The target is the universal stress protein UspA from Rhodobacterales.

Target sequence: MFKSILLALDINDPDGAVRCTKAAVEMVTSQGASLHILNVVPDDGMAIVSASLKADHNETAVEASRAALRAWAQSNVPPELGPQLHVARGKIYDQILKTARKLNVDAIVVGAHNPELKDYLLGSNAARVARHAKQSVFVIR

Starting antibody Fv, numbered sequentially along each chain: VH: EVQLVESGGGLVQPGGSLRLSCAASGFTISSYRMNWVRQAPGKGLEWVSWIQFREGNSYYADSVKGRFTISRDNAKNSLSLQMNSLRDEDTAVYYCARQDAEDVDNGMDVWGQGTTVTVSS VL: DIQMTQSPSSVSASVGDRVTITCRASQGIDDDLAWYQQKPGKAPKFLIYAASTLASGVPSRFSGSGSGTDFTLTISSLQPEDFATYYCLQDYGQPLTFGGGTKVEIK

Modelled complex:
Amino acid sequence: MFKSILLALDINDPDGAVRCTKAAVEMVTSQGASLHILNVVPDDGMAIVSASLKADHNETAVEASRAALRAWAQSNVPPELGPQLHVARGKIYDQILKTARKLNVDAIVVGAHNPELKDYLLGSNAARVARHAKQSVFVIR
Amino acid sequence: EVQLVESGGGLVQPGGSLRLSCAASGFTISSYRMNWVRQAPGKGLEWVSWIQFREGNSYYADSVKGRFTISRDNAKNSLSLQMNSLRDEDTAVYYCARQDAEDVDNGMDVWGQGTTVTVSS
Amino acid sequence: DIQMTQSPSSVSASVGDRVTITCRASQGIDDDLAWYQQKPGKAPKFLIYAASTLASGVPSRFSGSGSGTDFTLTISSLQPEDFATYYCLQDYGQPLTFGGGTKVEIK
Repeated sequence: MFKSILLALDINDPDGAVRCTKAAVEMVTSQGASLHILNVVPDDGMAIVSASLKADHNETAVEASRAALRAWAQSNVPPELGPQLHVARGKIYDQILKTARKLNVDAIVVGAHNPELKDYLLGSNAARVARHAKQSVFVIR
Repeated sequence: EVQLVESGGGLVQPGGSLRLSCAASGFTISSYRMNWVRQAPGKGLEWVSWIQFREGNSYYADSVKGRFTISRDNAKNSLSLQMNSLRDEDTAVYYCARQDAEDVDNGMDVWGQGTTVTVSS
Repeated sequence: DIQMTQSPSSVSASVGDRVTITCRASQGIDDDLAWYQQKPGKAPKFLIYAASTLASGVPSRFSGSGSGTDFTLTISSLQPEDFATYYCLQDYGQPLTFGGGTKVEIK
């Protein structure tokens, strides 16, 4: 039985995000668990731009992620579940593992696909999370 | 405007009980992870316990596990620490501290002034 | 439990000096380290999180560095208001653990 579940959501993959959210909502509802939802803002890949505008660019991306995650939860999660929303910045699999550990959740729900990387790391974040997590990991296809 | 105020400290004999309170103003306590941190006279800081935002699950340092209970009253916007089976080594100033819930990279950004617990025969 | 070892336990310094404090974790903690300042009779004050990111309102003479097991807090030019005790805290895992503290005193 799980008491606290972390959904690692990729709002840039809406089809995958819908499937993961539905799975997490069903698990939370069936078990009376708490729901945490995480979106990771990756470190930017534009090194030259990052050097000159890093602080300003990164804060804007985090604010956009918060707003998008709030909108997602309002549209896709029953409000009575009261999900707690989290935003982190960094390497996606690292931040999922870090958040799960710091929140002391029992289970992690991730999608098999990660569109943050334009699908070239097909399943790599999910694979790394499953390999290194101490919690149960549910990979949603 | 954001403030935490501890109360309920005092003198108590070994084996006794005491309940600390922490009143929060300027923010909703259930939206944050709340911590208790203590400091024995002349010693360093020691983390005691936290309670999760919203869901209310909690974690304790080994030194207090089974004797202390952290809880929150959302209607009063307050945090509590019930301390049972008190020992001499529990003598300390007890601080409550707020920790952000939304950003994963965070720290304890707001602290109360502390309340003193003295356990003495 | 993750043990945090701070050194030195105390340092005597003058206004304008550069002060370096170290914190070592008993295992890798990535960058999940925070620094706090405490003056006598006062609550701790939040300085640095994620090893190197300054909290809001913290003067730029404070800086943090490190990752993994070895971490450093540096005060580039000590000011009168910086005489205090400094603590590191790991938030990598539960229970959270503080270092033993480093007292910065007037020489």

All structures and effects described here come from computational prediction, and none has been measured experimentally.

## Variant 1

Heavy F53R+R54Y+N106Q is predicted to diminish binding relative to the starting design. It reverses the order of an aromatic and a basic residue in CDR-H2 and lengthens an amide in CDR-H3. Neither antibody can be placed reliably on UspA, so contacts cannot explain the result.

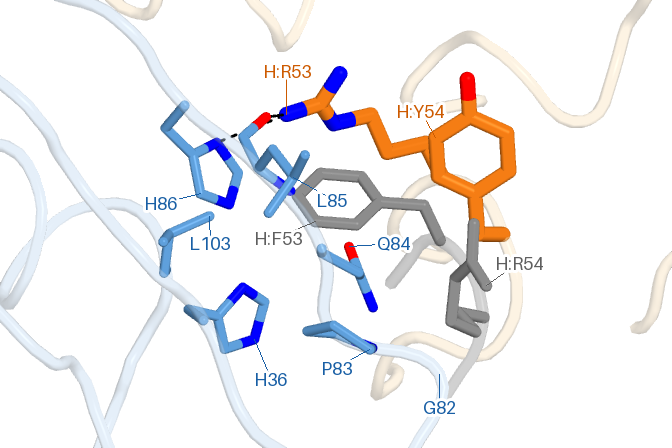
Heavy F53R+R54Y near target H36, Q84 and H86, with old side chains in gray, new ones in orange and target residues in blue. Each close-up shows one of several predicted models, with close polar atoms joined by dashes; only those that persist from model to model count as bonds in the text.

## Variant 2

With heavy R33M+W50F+R54Q, predicted affinity decreases. The substitutions remove positive charges from CDR-H1 and CDR-H2 and shrink an aromatic side chain, and the binding mode remains uncertain.

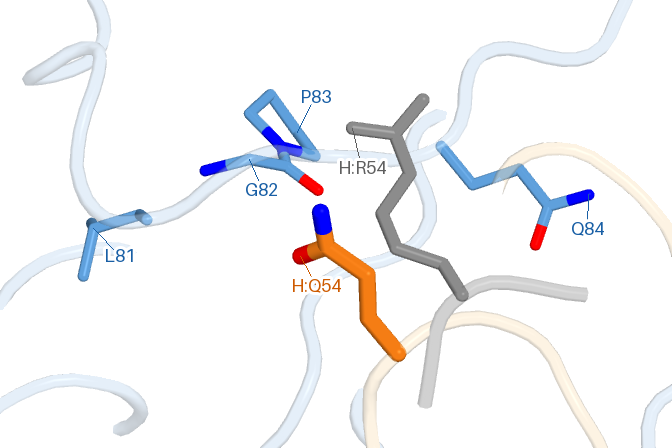
Heavy R54Q with target L81, G82, P83 and Q84.

## Variant 3

Heavy Q52W+D103Y with light D91W is predicted to be deleterious. Large aromatics replace polar or acidic residues in three loops, but the added nonpolar surface yields no well-defined complex.

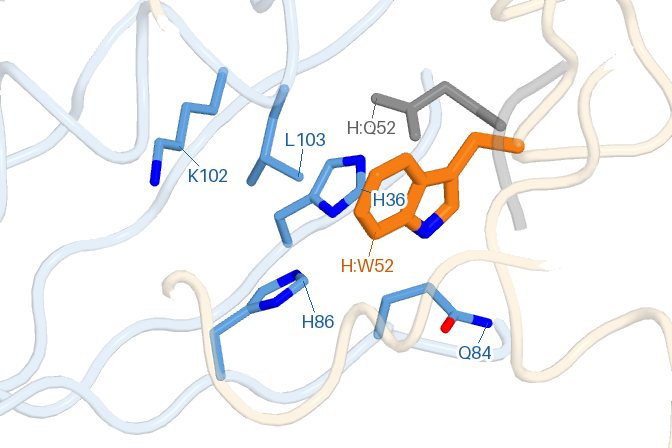
Heavy Q52W near target H36, H86 and L103.

## Variant 4

For heavy D103S with light D32L, predicted affinity is lower. CDR-H3 and CDR-L1 each lose a carboxylate, although the modelled placement is too doubtful to identify any partners.

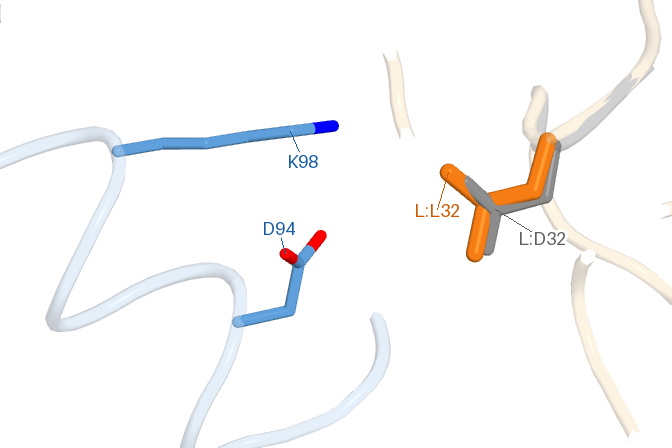
Light D32L near target D94 and K98, with the previous binder superimposed on the new pose.

## Variant 5

Heavy N57S+V104T is predicted to diminish binding. It shortens a polar side chain in CDR-H2 and exchanges a methyl for a hydroxyl in CDR-H3. No dependable contacts are available to interpret either change.

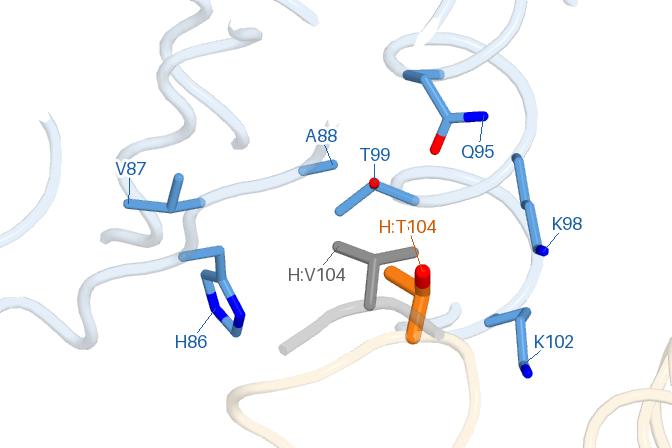
Heavy V104T near target K98, T99 and K102.

## Variant 6

On introducing heavy R33W+Y59H+A101T, predicted affinity decreases. An indole replaces a charged group in CDR-H1, a smaller ring enters CDR-H2, and CDR-H3 gains a polar, branched residue. How the antibody sits on UspA is again unresolved.

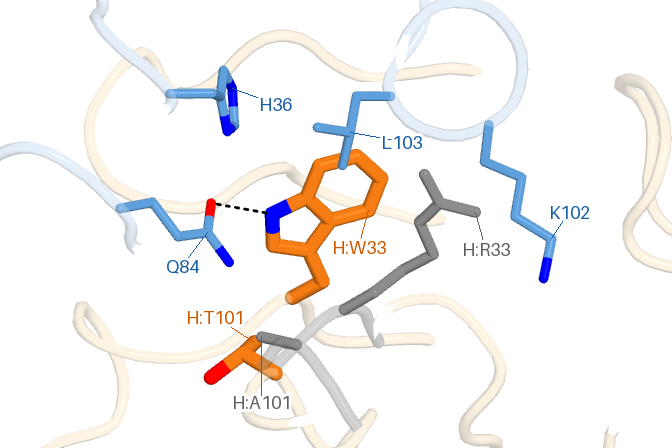
Heavy R33W+A101T with target H36, Q84, K102 and L103.

## Variant 7

Heavy D103A with light D91Y is predicted to be deleterious. Both CDR3 loops lose an acidic side chain without a credible pose emerging, and the starting design remains the running best.

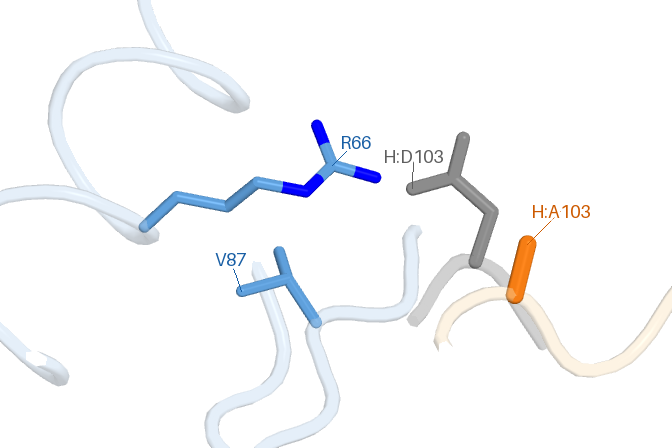
Heavy D103A with target R66 and V87.

## Variant 8

Heavy A101V+E102W is predicted to boost binding greatly and becomes the running best. The complex is now well defined, with CDR-H3 lying along a target strand. Heavy V101 rests against target H86 and hydrogen bonds to it through the main chain. Heavy W102 forms a backbone-to-backbone hydrogen bond with target V87 and packs against target R66, L85, H86 and V87.

Valine favors extended backbone conformations and may help the loop pair with this strand. The similarly branched threonine gave no such result in variant 6, but it is more polar and came with different substitutions. The shares of valine and tryptophan in the gain cannot be separated here.

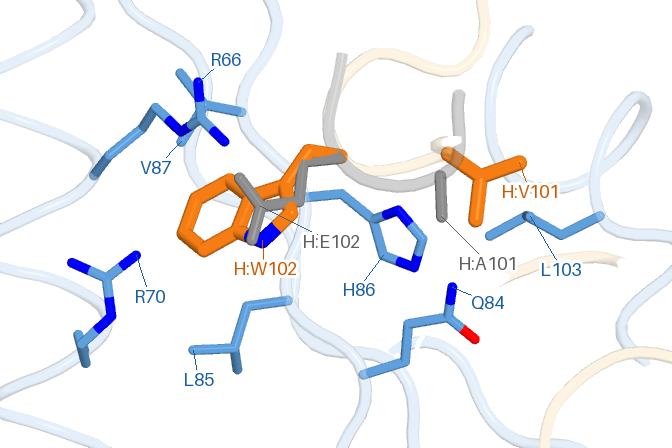
Heavy A101V+E102W near target R66, L85, H86 and V87.

## Variant 9

With heavy N57D+Y59F and light Y92L, predicted affinity is far lower. In the running best, heavy N57 hydrogen bonds to target H36, heavy Y59 lies against target N104, and light Y92 meets target R101 through packing and a backbone hydrogen bond. The variant no longer has a reliable pose. Losing the ring beside target R101 or adding a charge at heavy 57 could be responsible, but neither is tested alone.

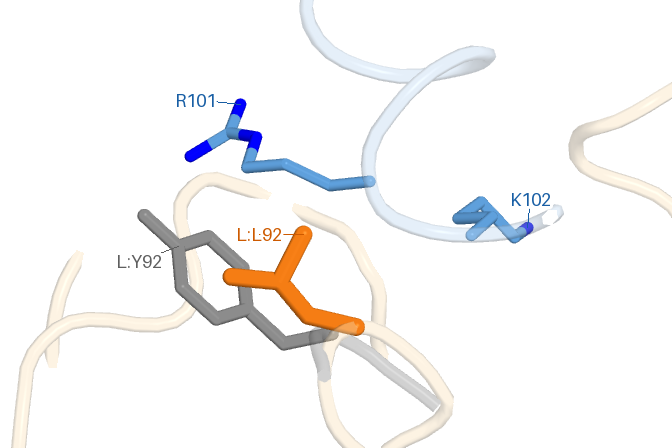
Light Y92L with target R101 and K102.

## Variant 10

Heavy F53Y+N57Y is predicted to be neutral and is not carried forward. Whereas heavy F53 only grazes target G82 and Q84, the tyrosine packs against target S34, G82, P83 and Q84 and hydrogen bonds to the G82 backbone. Heavy 57, however, trades its bond to target H36 for a marginal contact with target K3, and light Q94 loses its bond to the target R101 backbone. The gains and losses plausibly cancel.

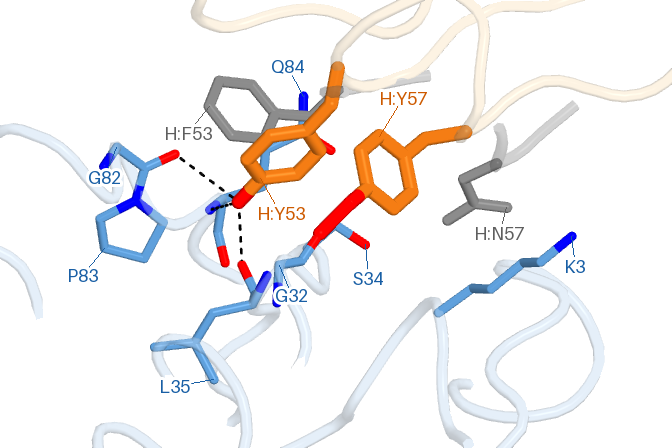
Heavy F53Y+N57Y near target K3, S34, G82 and Q84.

## Variant 11

Heavy F53G+W102E is predicted to be beneficial and becomes the running best. The restored heavy E102 keeps the backbone bond to target V87 and replaces the tryptophan's packing with a salt bridge to target R66. Tryptophan is therefore dispensable in this background, which hints that heavy V101 mattered in variant 8.

The backbones of heavy G53 and S30 now hydrogen bond to target Q84. Heavy R54 shifts its packing from target S34 to L81 and gains a backbone bond to S34, while heavy N57 loses its bond to target H36. Removing the phenyl ring may let the main chain approach more closely, although the new charge pair could also account for the improvement.

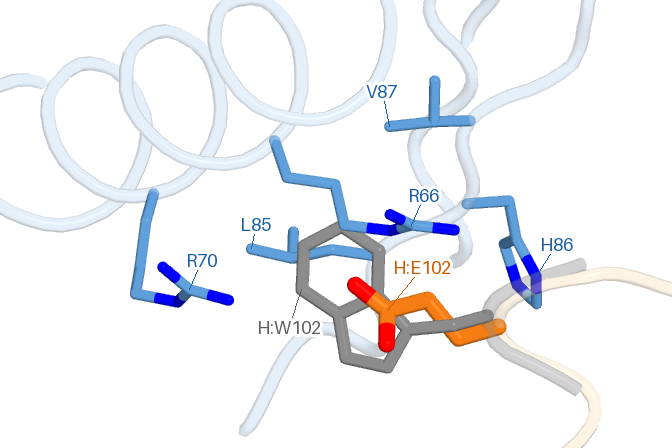
Heavy W102E near target R66, R70 and V87.

## Variant 12

Heavy R54G with light Y92F leaves predicted affinity essentially unchanged, and the running best stands. Light F92 preserves the packing and backbone bond to target R101, suggesting that the tyrosine hydroxyl is unnecessary. Heavy G54 gives up the arginine's contacts with target S34 and L81 and only brushes target Q84. Heavy S30 and G53 also lose their bonds to Q84, and heavy E55 no longer rests on target G32. A new salt bridge between light D31 and target K98 may compensate.

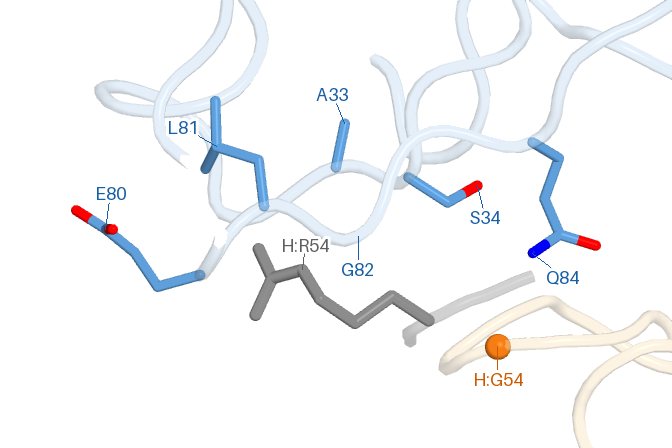
Heavy R54G near target S34, L81 and Q84.

## Variant 13

With heavy Q52I+E55A+Y59T, predicted affinity increases, and all three substitutions enter the running best. Heavy 52 exchanges a hydrogen bond to the target L103 backbone for packing against target H36. Heavy A55 loses contact with target G32 but retains the packing against target A33 and the backbone bond to target S34. Heavy T59 meets target N104, as the tyrosine did.

Elsewhere, heavy W50 gains contact with target L103, and light D31 forms a salt bridge with target K98. More compact side chains may seat CDR-H2 better against the target's strands and loops, though no single substitution can be credited.

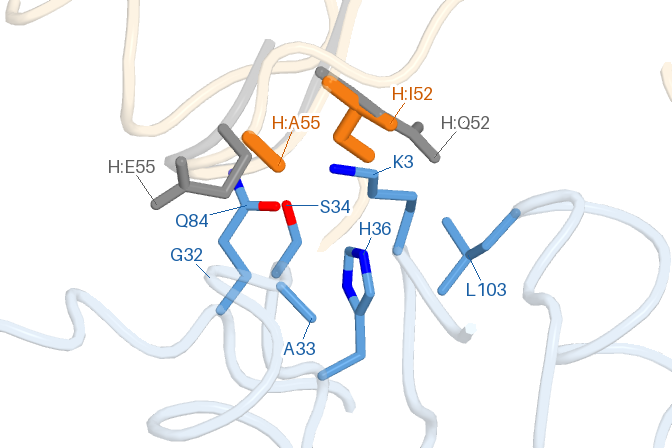
Heavy Q52I+E55A near target A33, S34, H36 and L103.

## Variant 14

Heavy R33W+I52L is predicted to diminish binding sharply. In the running best, heavy R33 hydrogen bonds to the target K102 backbone and heavy I52 sits against target H36, whereas the variant cannot be positioned with confidence. A rigid indole is unlikely to reproduce the reach of arginine's hydrogen bond and may crowd the site. Leucine's different branching could also disturb the fit.

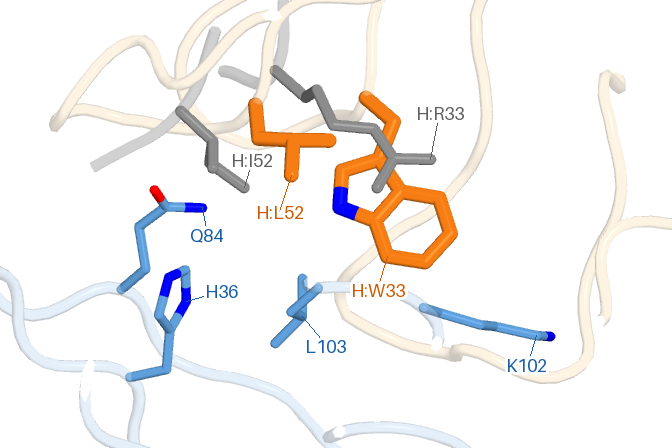
Heavy R33W+I52L with target H36, Q84, K102 and L103.

## Variant 15

For heavy R33M+R54A, predicted affinity is lower than that of the running best. Methionine cannot donate the hydrogen bond to the target K102 backbone and only skims target K102 and L103. Heavy A54 contacts target G82 in place of the arginine's interactions with target A33, S34 and L81. Adjustments elsewhere, including a salt bridge from light D91 to target K102, do not make up the difference. Because removing heavy R54 is tolerated in variant 12, the loss of heavy R33 is the likelier cause, although the backgrounds differ.

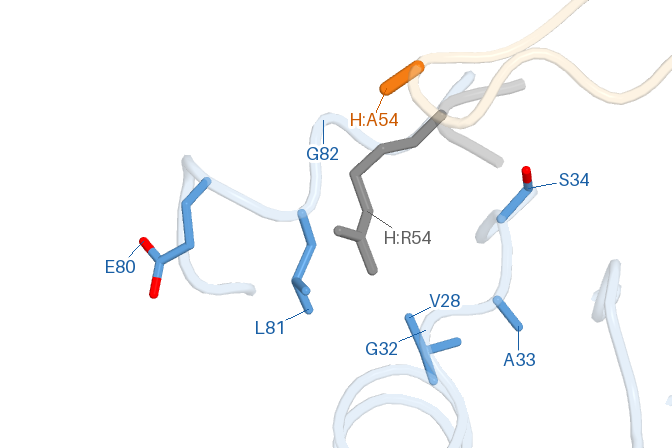
Heavy R54A near target A33, S34, L81 and G82.

## Final design and target preferences

The overall best is variant 13, which carries heavy Q52I+F53G+E55A+Y59T+A101V relative to the start and an unchanged light chain. Its predicted affinity is far higher than the starting design's, and its interface is modelled with confidence.

Final sequence: VH: EVQLVESGGGLVQPGGSLRLSCAASGFTISSYRMNWVRQAPGKGLEWVSWIIGRAGNSTYADSVKGRFTISRDNAKNSLSLQMNSLRDEDTAVYYCARQDVEDVDNGMDVWGQGTTVTVSS VL: DIQMTQSPSSVSASVGDRVTITCRASQGIDDDLAWYQQKPGKAPKFLIYAASTLASGVPSRFSGSGSGTDFTLTISSLQPEDFATYYCLQDYGQPLTFGGGTKVEIK

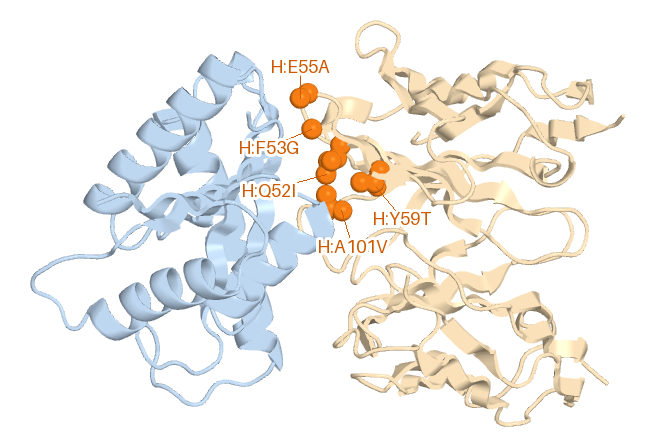
The final complex, with the target in pale blue, the binder in pale orange and side chains that differ from the start as orange spheres.

The predictions favor a binder that brings its main chain against the strands of UspA. Heavy V101 and E102 hydrogen bond in this way to target H86 and V87, heavy S30 and G53 to target Q84, and heavy R54 and A55 to target S34. The favored combination has small residues at heavy 53 and 55, threonine at heavy 59, and β-branched hydrophobic residues at heavy 52 and 101. Heavy I52 covers target H36, while heavy W50, V101 and V104 gather around target L103.

Acidic side chains suit the target's basic helices in the model. Heavy E102 pairs with target R66 and R70, and heavy D105 with light D31 and D32 engages the cluster of target K98, R101 and K102. The predictions also favor keeping arginine at heavy 33 to reach the target K102 backbone, and an aromatic ring at light 92 against target R101.

They argue against replacing heavy R33, stripping acidic residues from CDR-H3 or the light-chain loops, and adding aromatic bulk simply to enlarge the contact surface. Every variant combines substitutions, so these preferences at individual positions remain inferences.